The target is the nicotinamide riboside transporter PnuC from Chitinophagaceae.

Target sequence: MEELIHRFMEGLRATTLPEGIAVLTGIASVYFSRSANILVYPFGVISTAIYVYISFAGGLYAEGGLNVYYVVMNIIGWYMWLQKDTTGEKVLKITVSNRRDWQQQLLFFGGMWLLLYEILARFTNSTVPVEDALASAAAYTGMLLMNRKKVENWLWWSITNIVSIPLYFIKGYVFTSVQFMVFLTLAISGWITWYRTWKREKEMA

Starting binder: EKKNPREAFLEFFSGKSAEEILSALASLIKVIKEALEDGDDEESDEAVIEALIPLFEAMFKAMEEHAQ

Structure prediction before any mutation:
Amino acid sequence: MEELIHRFMEGLRATTLPEGIAVLTGIASVYFSRSANILVYPFGVISTAIYVYISFAGGLYAEGGLNVYYVVMNIIGWYMWLQKDTTGEKVLKITVSNRRDWQQQLLFFGGMWLLLYEILARFTNSTVPVEDALASAAAYTGMLLMNRKKVENWLWWSITNIVSIPLYFIKGYVFTSVQFMVFLTLAISGWITWYRTWKREKEMA
Amino acid sequence: EKKNPREAFLEFFSGKSAEEILSALASLIKVIKEALEDGDDEESDEAVIEALIPLFEAMFKAMEEHAQ
Repeated sequence: MEELIHRFMEGLRATTLPEGIAVLTGIASVYFSRSANILVYPFGVISTAIYVYISFAGGLYAEGGLNVYYVVMNIIGWYMWLQKDTTGEKVLKITVSNRRDWQQQLLFFGGMWLLLYEILARFTNSTVPVEDALASAAAYTGMLLMNRKKVENWLWWSITNIVSIPLYFIKGYVFTSVQFMVFLTLAISGWITWYRTWKREKEMA
Repeated sequence: EKKNPREAFLEFFSGKSAEEILSALASLIKVIKEALEDGDDEESDEAVIEALIPLFEAMFKAMEEHAQ
């Protein structure tokens, strides 16, 4: 316990101002996402843009490139959630994946896992590229589904969070492991909240 | 001697501490399933939090064992 507290405090003390902002805006983004609040996207853009900046400023160009995906997808999702039909109602509603949706997300996940593995293994110093790619591919899939307001986005985020807790611990980043525990709690809360919203709307139709 | 990183990662899910972590995950999945079927948000929120605590405790215990 004392060793874990020491490593956690080292991570906290090492946090720069930009990193602190990125962490807080990332948590705020996930918090607003669980209530399907469009503020998920402004906070997400801020958080992920800072991580792109930090990566490029630190010479980690491959990692920075991987983080650009999140910036782009936050912007796309922001646009998608703003769309309204000819009656002024929002186009996107919270839905559950059908058979075709599951096929698409499983193919996307598998393809991204292989692609991210190749990138991480060849262009980064990752000592665990299979596991890093697993966490990232699940997050990429979760992000794709969140933009489409699919309930299962929370399942994919939960996979990322569960994998990342031990993954960042073995890398020596106890502070980051605890951050993923917070994200896991929010993801499960979001899963239940979105499923119930879908169920209520389905029963009213 | 240090284990390679992949073996250290996999030990969380297949090693000495794995039974506690996997049991806590199974319990959490059960609580989530019940929450999805039950419409009472307040009771479900408490049950989810209560199920997460043993999972995080099992993970912290596994972390302490690896730090030794």

All structures and binding effects here are computed predictions, not measurements.

Does D38->N, at a binder position in helix 2 with no lasting target contact, raise binding?

Prediction: It doesn't; binding is about flat. Asparagine finds no steady partner either, which probably explains why. The starting design remains the current lead.

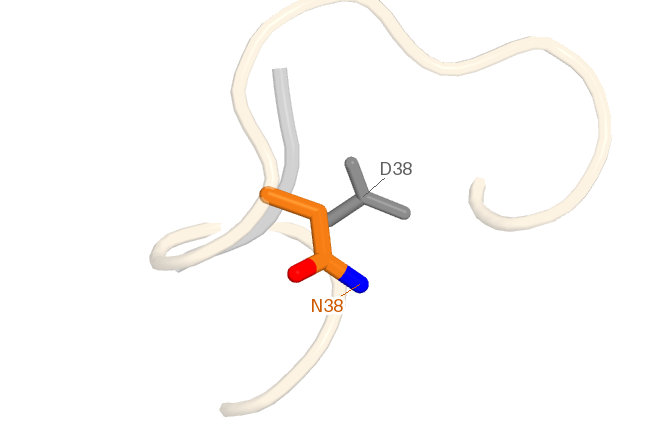
D38->N, with the old side chain gray and the new one orange; target residues, blue in close-ups, are too distant to appear here. Dashes in these pictures mark polar contacts in a single prediction; the text follows the consensus of the predictions, so the two can differ.

Is F9->L/I32->W/L55->I worth keeping? The binder's F9 sits among target residues E131, V163, P166 and L167, its I32 meets target I188 and W191, and its L55 grazes target L184.

Prediction: No, binding declines sharply. The variant cannot be placed confidently on the target. Losing an aromatic ring or adding a bulky tryptophan could spoil the fit, but this trial cannot separate the replacements.

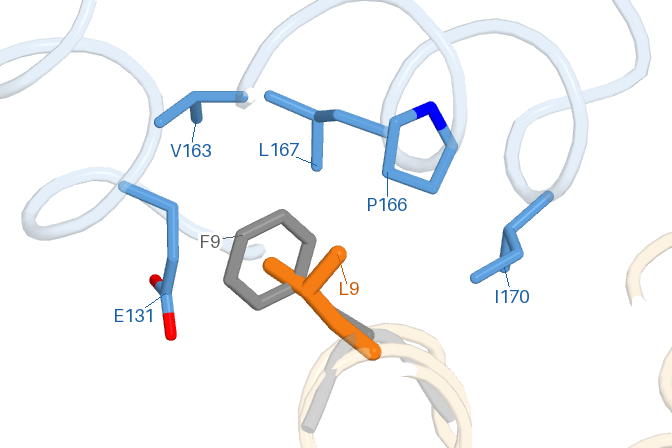
F9->L beside target E131, V163, P166, L167 and I170.

Is L36->M/A67->L favourable or unfavourable? Binder L36 rests on target I192 and Y195, while binder A67 only brushes target E3.

Prediction: Strongly favourable, and this becomes the current lead. The methionine lies against target W191 and Y195, and the leucine reaches target E3, L4 and F169. A flexible chain may suit the aromatic pair, and leucine probably buries surface that alanine leaves open, though their shares of the gain are unknown.

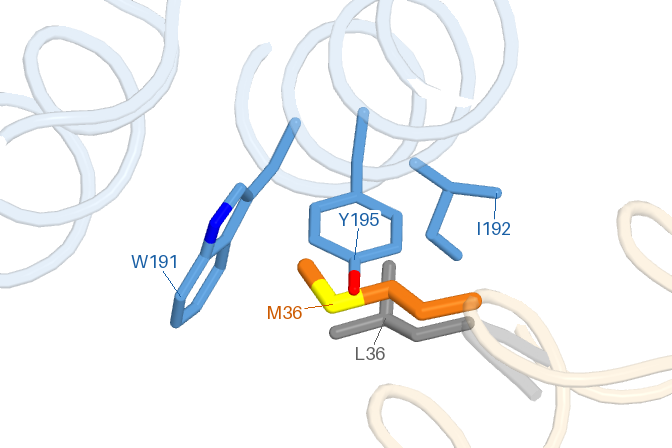
L36->M beside target W191, I192 and Y195.

Does M36->D/H66->K/L67->A strengthen binding? On the target, the methionine touches W191 and Y195, the histidine F169, and the leucine E3, L4 and F169.

Prediction: It doesn't; it greatly weakens it. No reliable bound arrangement emerges. Placing charges against aromatic surfaces while shortening the leucine plausibly costs hydrophobic contact at both sites.

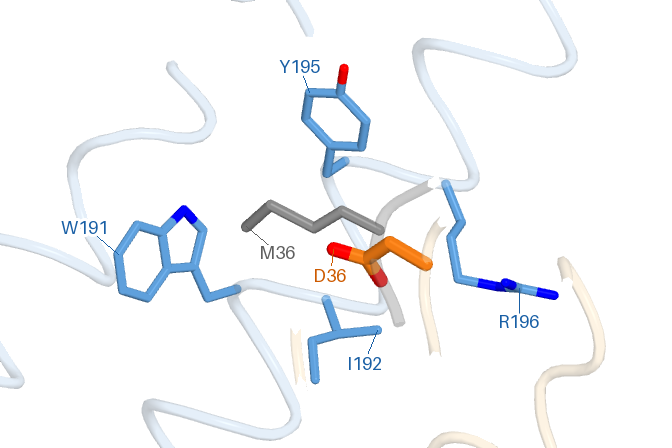
M36->D, laid onto the earlier design's pose, with target W191, I192, Y195 and R196.

Would binding benefit from K3->E, which reverses the charge of a binder loop residue with no regular target partner?

Prediction: Not especially; binding barely changes, and the current lead stays. The glutamate is equally unengaged. Elsewhere, binder D45 gains a salt bridge to target R34 and a hydrogen bond to target S189, perhaps offsetting a lost bridge between binder D41 and target R200.

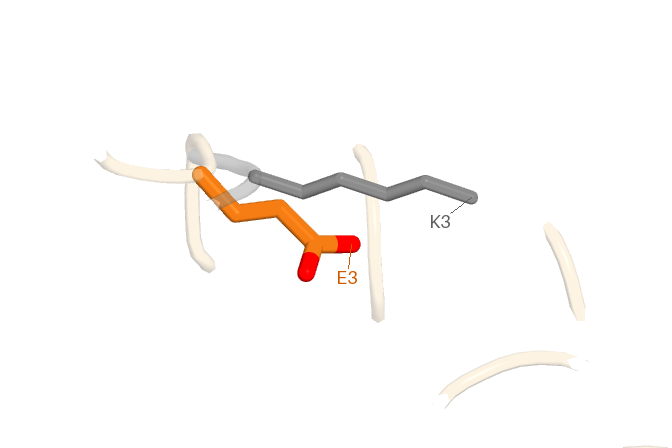
K3->E, with no target residue near enough to draw.

Does P5->F/M36->F help or hurt? Binder P5 leans on target T127, and binder M36 on target W191 and Y195.

Prediction: It hurts binding. Both rings keep those partners, with binder F5 adding target I170 and binder F36 adding target I192. However, the backbone of binder G39 loses its hydrogen bond to target R196, so the added bulk may shift how the binder sits.

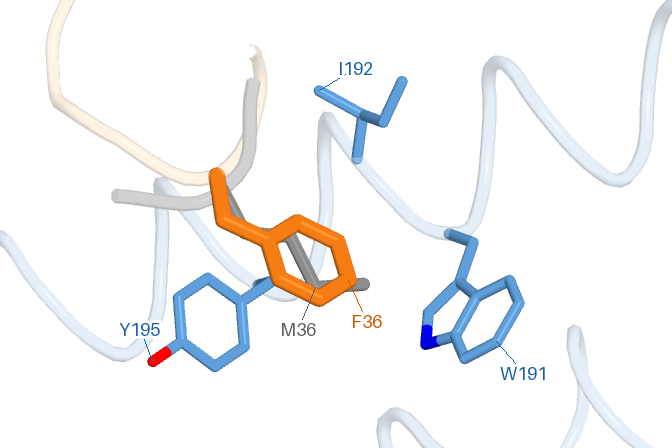
M36->F beside target W191, I192 and Y195.

Does F13->L/S44->A raise binding? Binder F13 covers target I162 and P166, while binder S44 skims target I192 and R196.

Prediction: It doesn't; it lowers it greatly. The leucine holds no steady contact, and the alanine just grazes target R196. Binder F9 also loses target V163, and binder D41 its bridge to target R200. Leucine may be too small to seat helix 1, although the alanine could contribute.

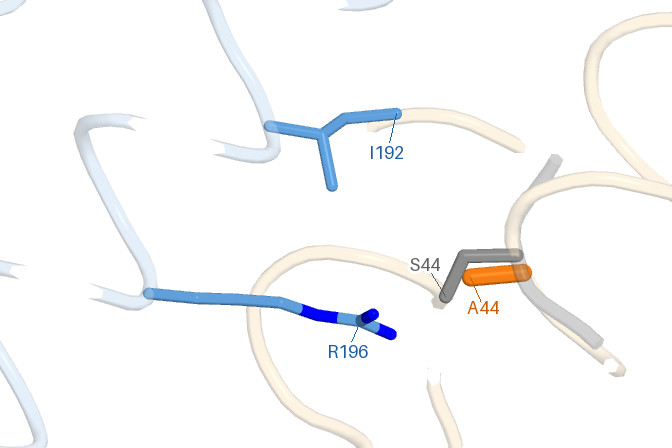
S44->A beside target I192 and R196.

Is L67->Q worth adopting, where the binder's leucine nestles against target E3, L4 and F169?

Prediction: No, binding falls steeply. Glutamine retains only target F169. Binder F56 and F60 pick up contacts, but binder F12, M63 and E64 lose interactions with target F169, L4 and M1, respectively. As glutamine is similar in size but polar, this single replacement suggests that the site needs a hydrophobic side chain.

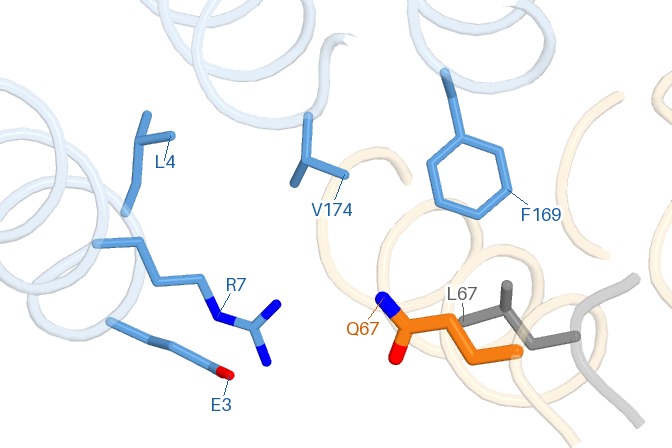
L67->Q beside target E3, L4, R7, F169 and V174.

Is R6->D/L67->A favourable or unfavourable? Binder R6 touches target V130 and forms a salt bridge with target E131; binder L67 meets target E3, L4 and F169.

Prediction: Strongly unfavourable. The aspartate puts a negative charge beside target E131, and the alanine scarcely reaches target E3 and F169. Repulsion and lost hydrophobic contact are both plausible causes.

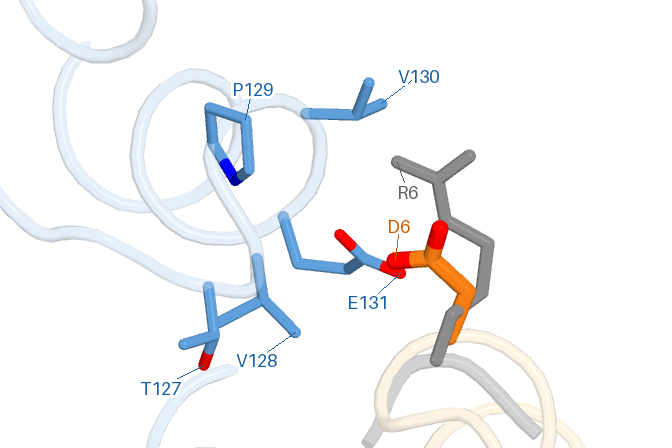
R6->D beside the target stretch from T127 to E131.

Does M36->R/E37->K/L67->R improve binding? The methionine contacts target W191 and Y195, the glutamate's backbone hydrogen-bonds to target K199, and the leucine contacts target E3, L4 and F169.

Prediction: It doesn't; binding is far weaker. The binder's placement becomes too uncertain to assign contacts. Arginines probably suit the two largely hydrophobic patches poorly, and the lysine may repel target K199.

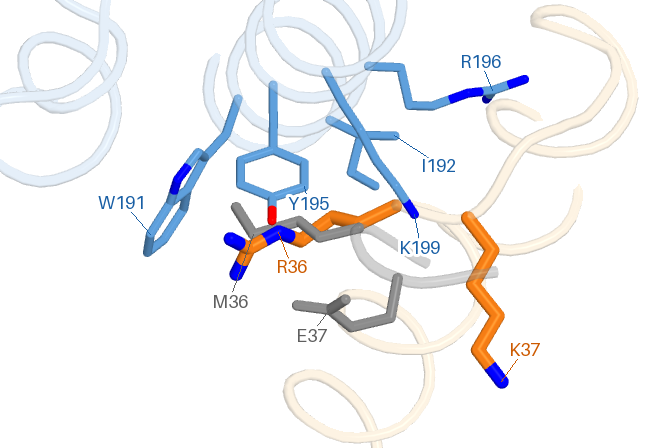
M36->R/E37->K beside target W191, I192, Y195, R196 and K199.

Would R6->P/F13->L/S44->P be worth keeping? On the target, the arginine engages V130 and E131, the phenylalanine covers I162 and P166, and the serine lightly touches I192 and R196.

Prediction: No, binding declines greatly. Binder P6 meets target V128 and binder P44 presses on target I192 and R196, but the arginine's salt bridge is gone and the leucine hardly reaches target P166. Binder A8 and F9 also lose contacts. The prolines may distort their helices, and the missing ring is again a suspect.

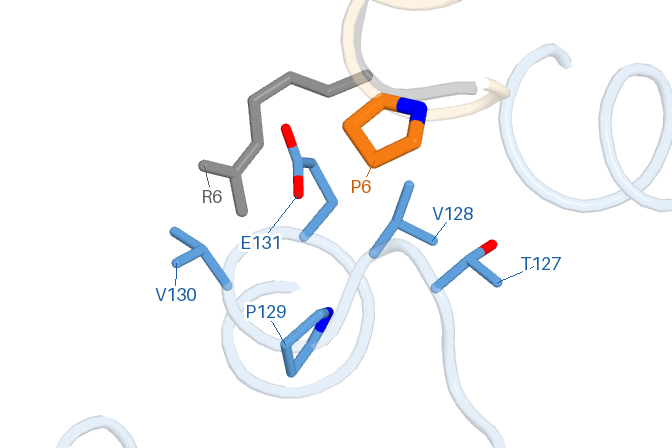
R6->P beside target T127, V128, P129, V130 and E131.

Is M59->F good or bad for binding, given that this methionine in the binder's helix 3 rests on target I165?

Prediction: Good, and it joins the current lead. The ring spans target I165 and P166, although binder R6 loses touch with target V130. Broader coverage of this nonpolar patch probably explains the gain.

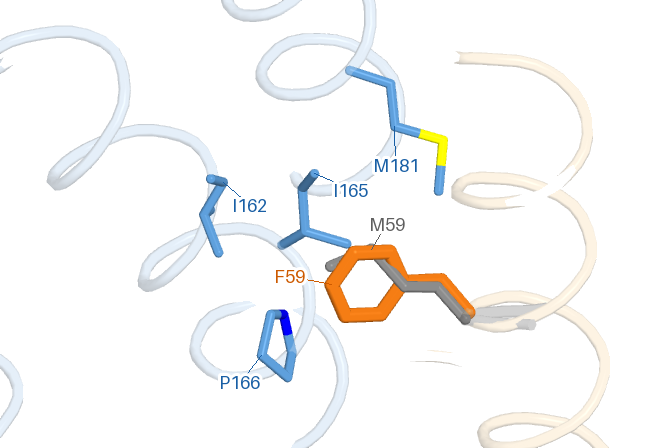
M59->F beside target I162, I165, P166 and M181.

Does F12->M raise binding? The binder's ring here lies across target P166, F169 and I170.

Prediction: It doesn't; it lowers it. Methionine keeps target P166 and F169 but not I170, and binder F9 slips from target V163. A rigid, flat ring likely fits this surface better than a flexible chain.

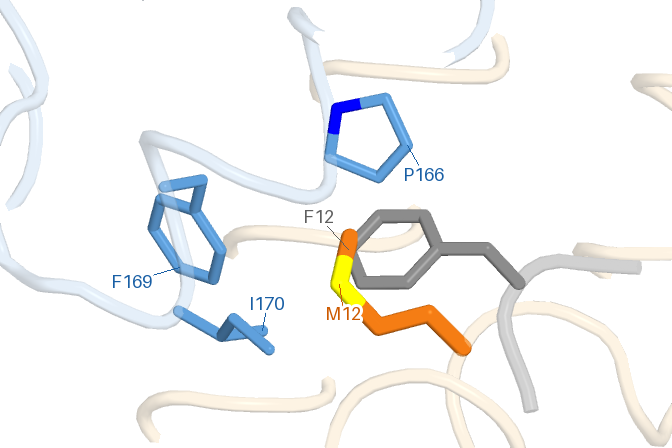
F12->M beside target P166, F169 and I170.

Is I32->T/P54->N/H66->Q worth adopting? Binder I32 touches target I188 and W191, binder P54 has no steady partner, and binder H66 touches target F169.

Prediction: Yes, binding improves, and all three enter the current lead. The threonine meets target I192, the asparagine stays unengaged, and the glutamine keeps target F169. Target R196 now forms salt bridges with binder D40 and D45 instead of D41. That rearrangement may help, as may removing a proline from helix 3, but no single replacement can be credited.

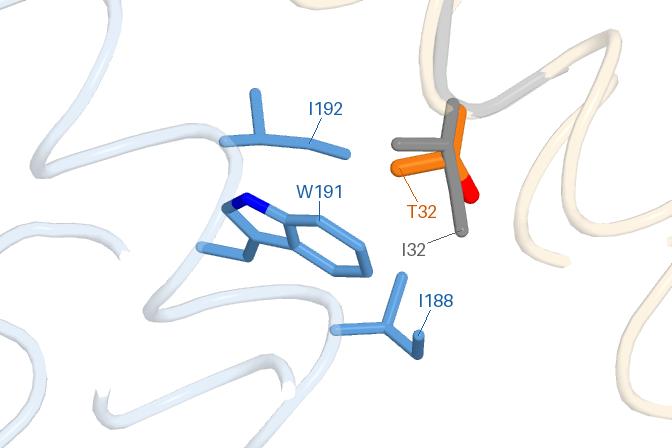
I32->T beside target I188, W191 and I192.

Is F12->M/I49->E/E64->V favourable or unfavourable? Binder F12 now contacts target P166 and F169, and binder I49 has no lasting contact. Binder E64 touches target M1 and L4, hydrogen-bonding to the former's backbone.

Prediction: Unfavourable. The methionine keeps both partners and the new glutamate finds none, while the valine touches only target M1, without the hydrogen bond. That loss may matter, but F12->M could account for the decline by itself.

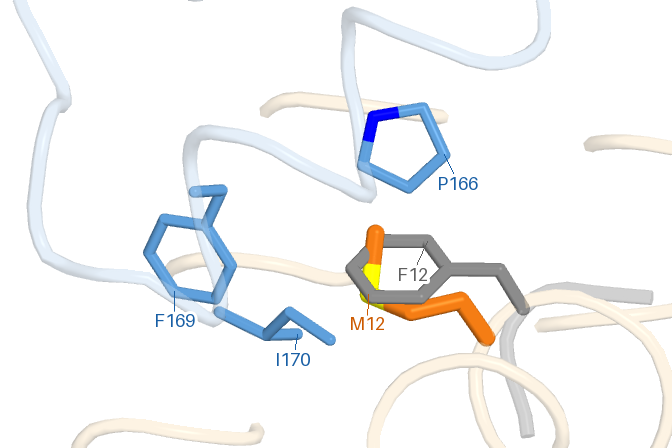
F12->M with target P166, F169 and I170 nearby.

Does R6->S strengthen binding, where the binder's arginine forms a salt bridge with target E131?

Prediction: It doesn't; binding is about level, so the current lead stands. Serine hydrogen-bonds to target E131. Binder F9 and F12 gain contact with target I170, while binder P5 leaves target T127. A neutral hydrogen-bond donor appears able to stand in for the positive charge.

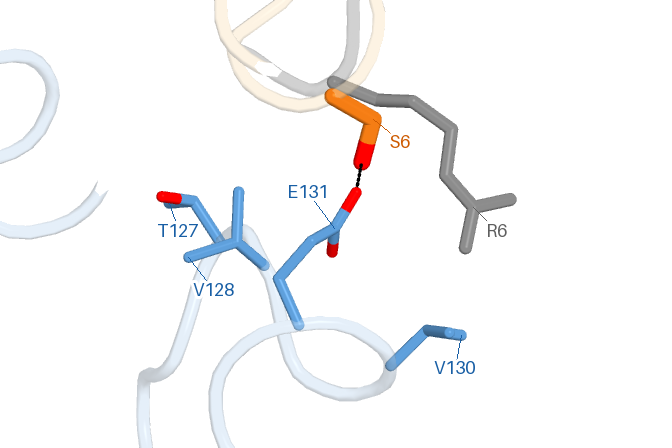
R6->S beside target T127, V128, V130 and E131.

Would F12->M alone be worth keeping in the current lead, whose ring rests against target P166 and F169?

Prediction: No, binding declines. Methionine touches the same residues, so its contacts do not explain the drop, though elsewhere binder M63 loses target I165. The repeated result suggests that the aromatic shape itself matters.

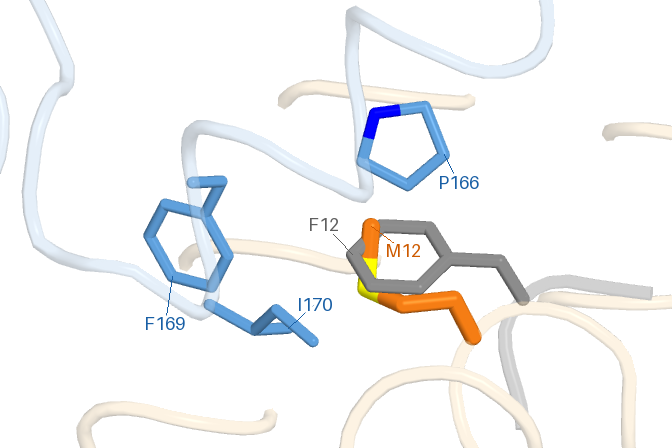
F12->M shown with target P166, F169 and I170.

Which design comes out best overall? It carries I32->T/L36->M/P54->N/M59->F/H66->Q/A67->L and is predicted to bind far better than the start.

Final binder: EKKNPREAFLEFFSGKSAEEILSALASLIKVTKEAMEDGDDEESDEAVIEALINLFEAFFKAMEEQLQ

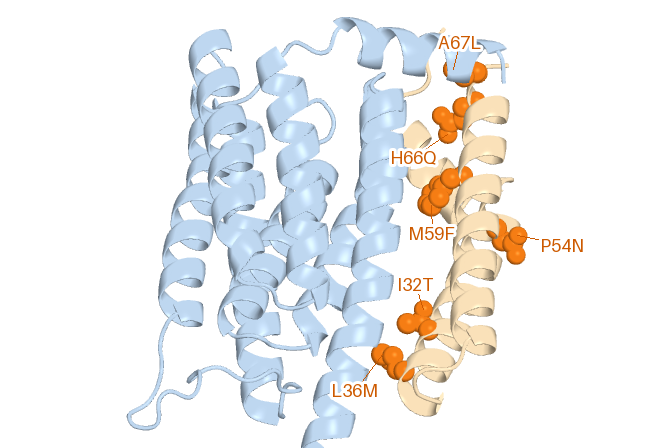
The final complex, with the target pale blue, the binder pale orange and side chains that differ from the start as orange spheres.

What does this target want from a binder? The predictions favour aromatic coverage of the target helix from I162 to I170, supplied by binder F9, F12, F13 and F59. Phenylalanine beats methionine at 12 and 59 in single replacements; the evidence for 9 and 13 comes only from combined ones. They also favour a sizeable hydrophobic residue, such as leucine, at binder position 67 against target L4 and F169. Less certainly, they favour methionine at binder position 36 against target W191 and Y195.

Around this core, the favoured design offers arginine to target E131, with serine doing about as well, and acidic residues to target R196. Binder positions 3 and 38 tolerate the replacements tried. The predictions argue against shrinking the helix 1 phenylalanines or making position 67 polar. Combined trials also caution against a charge or an aromatic ring at 36, aspartate at 6, and new prolines in the binder's helices.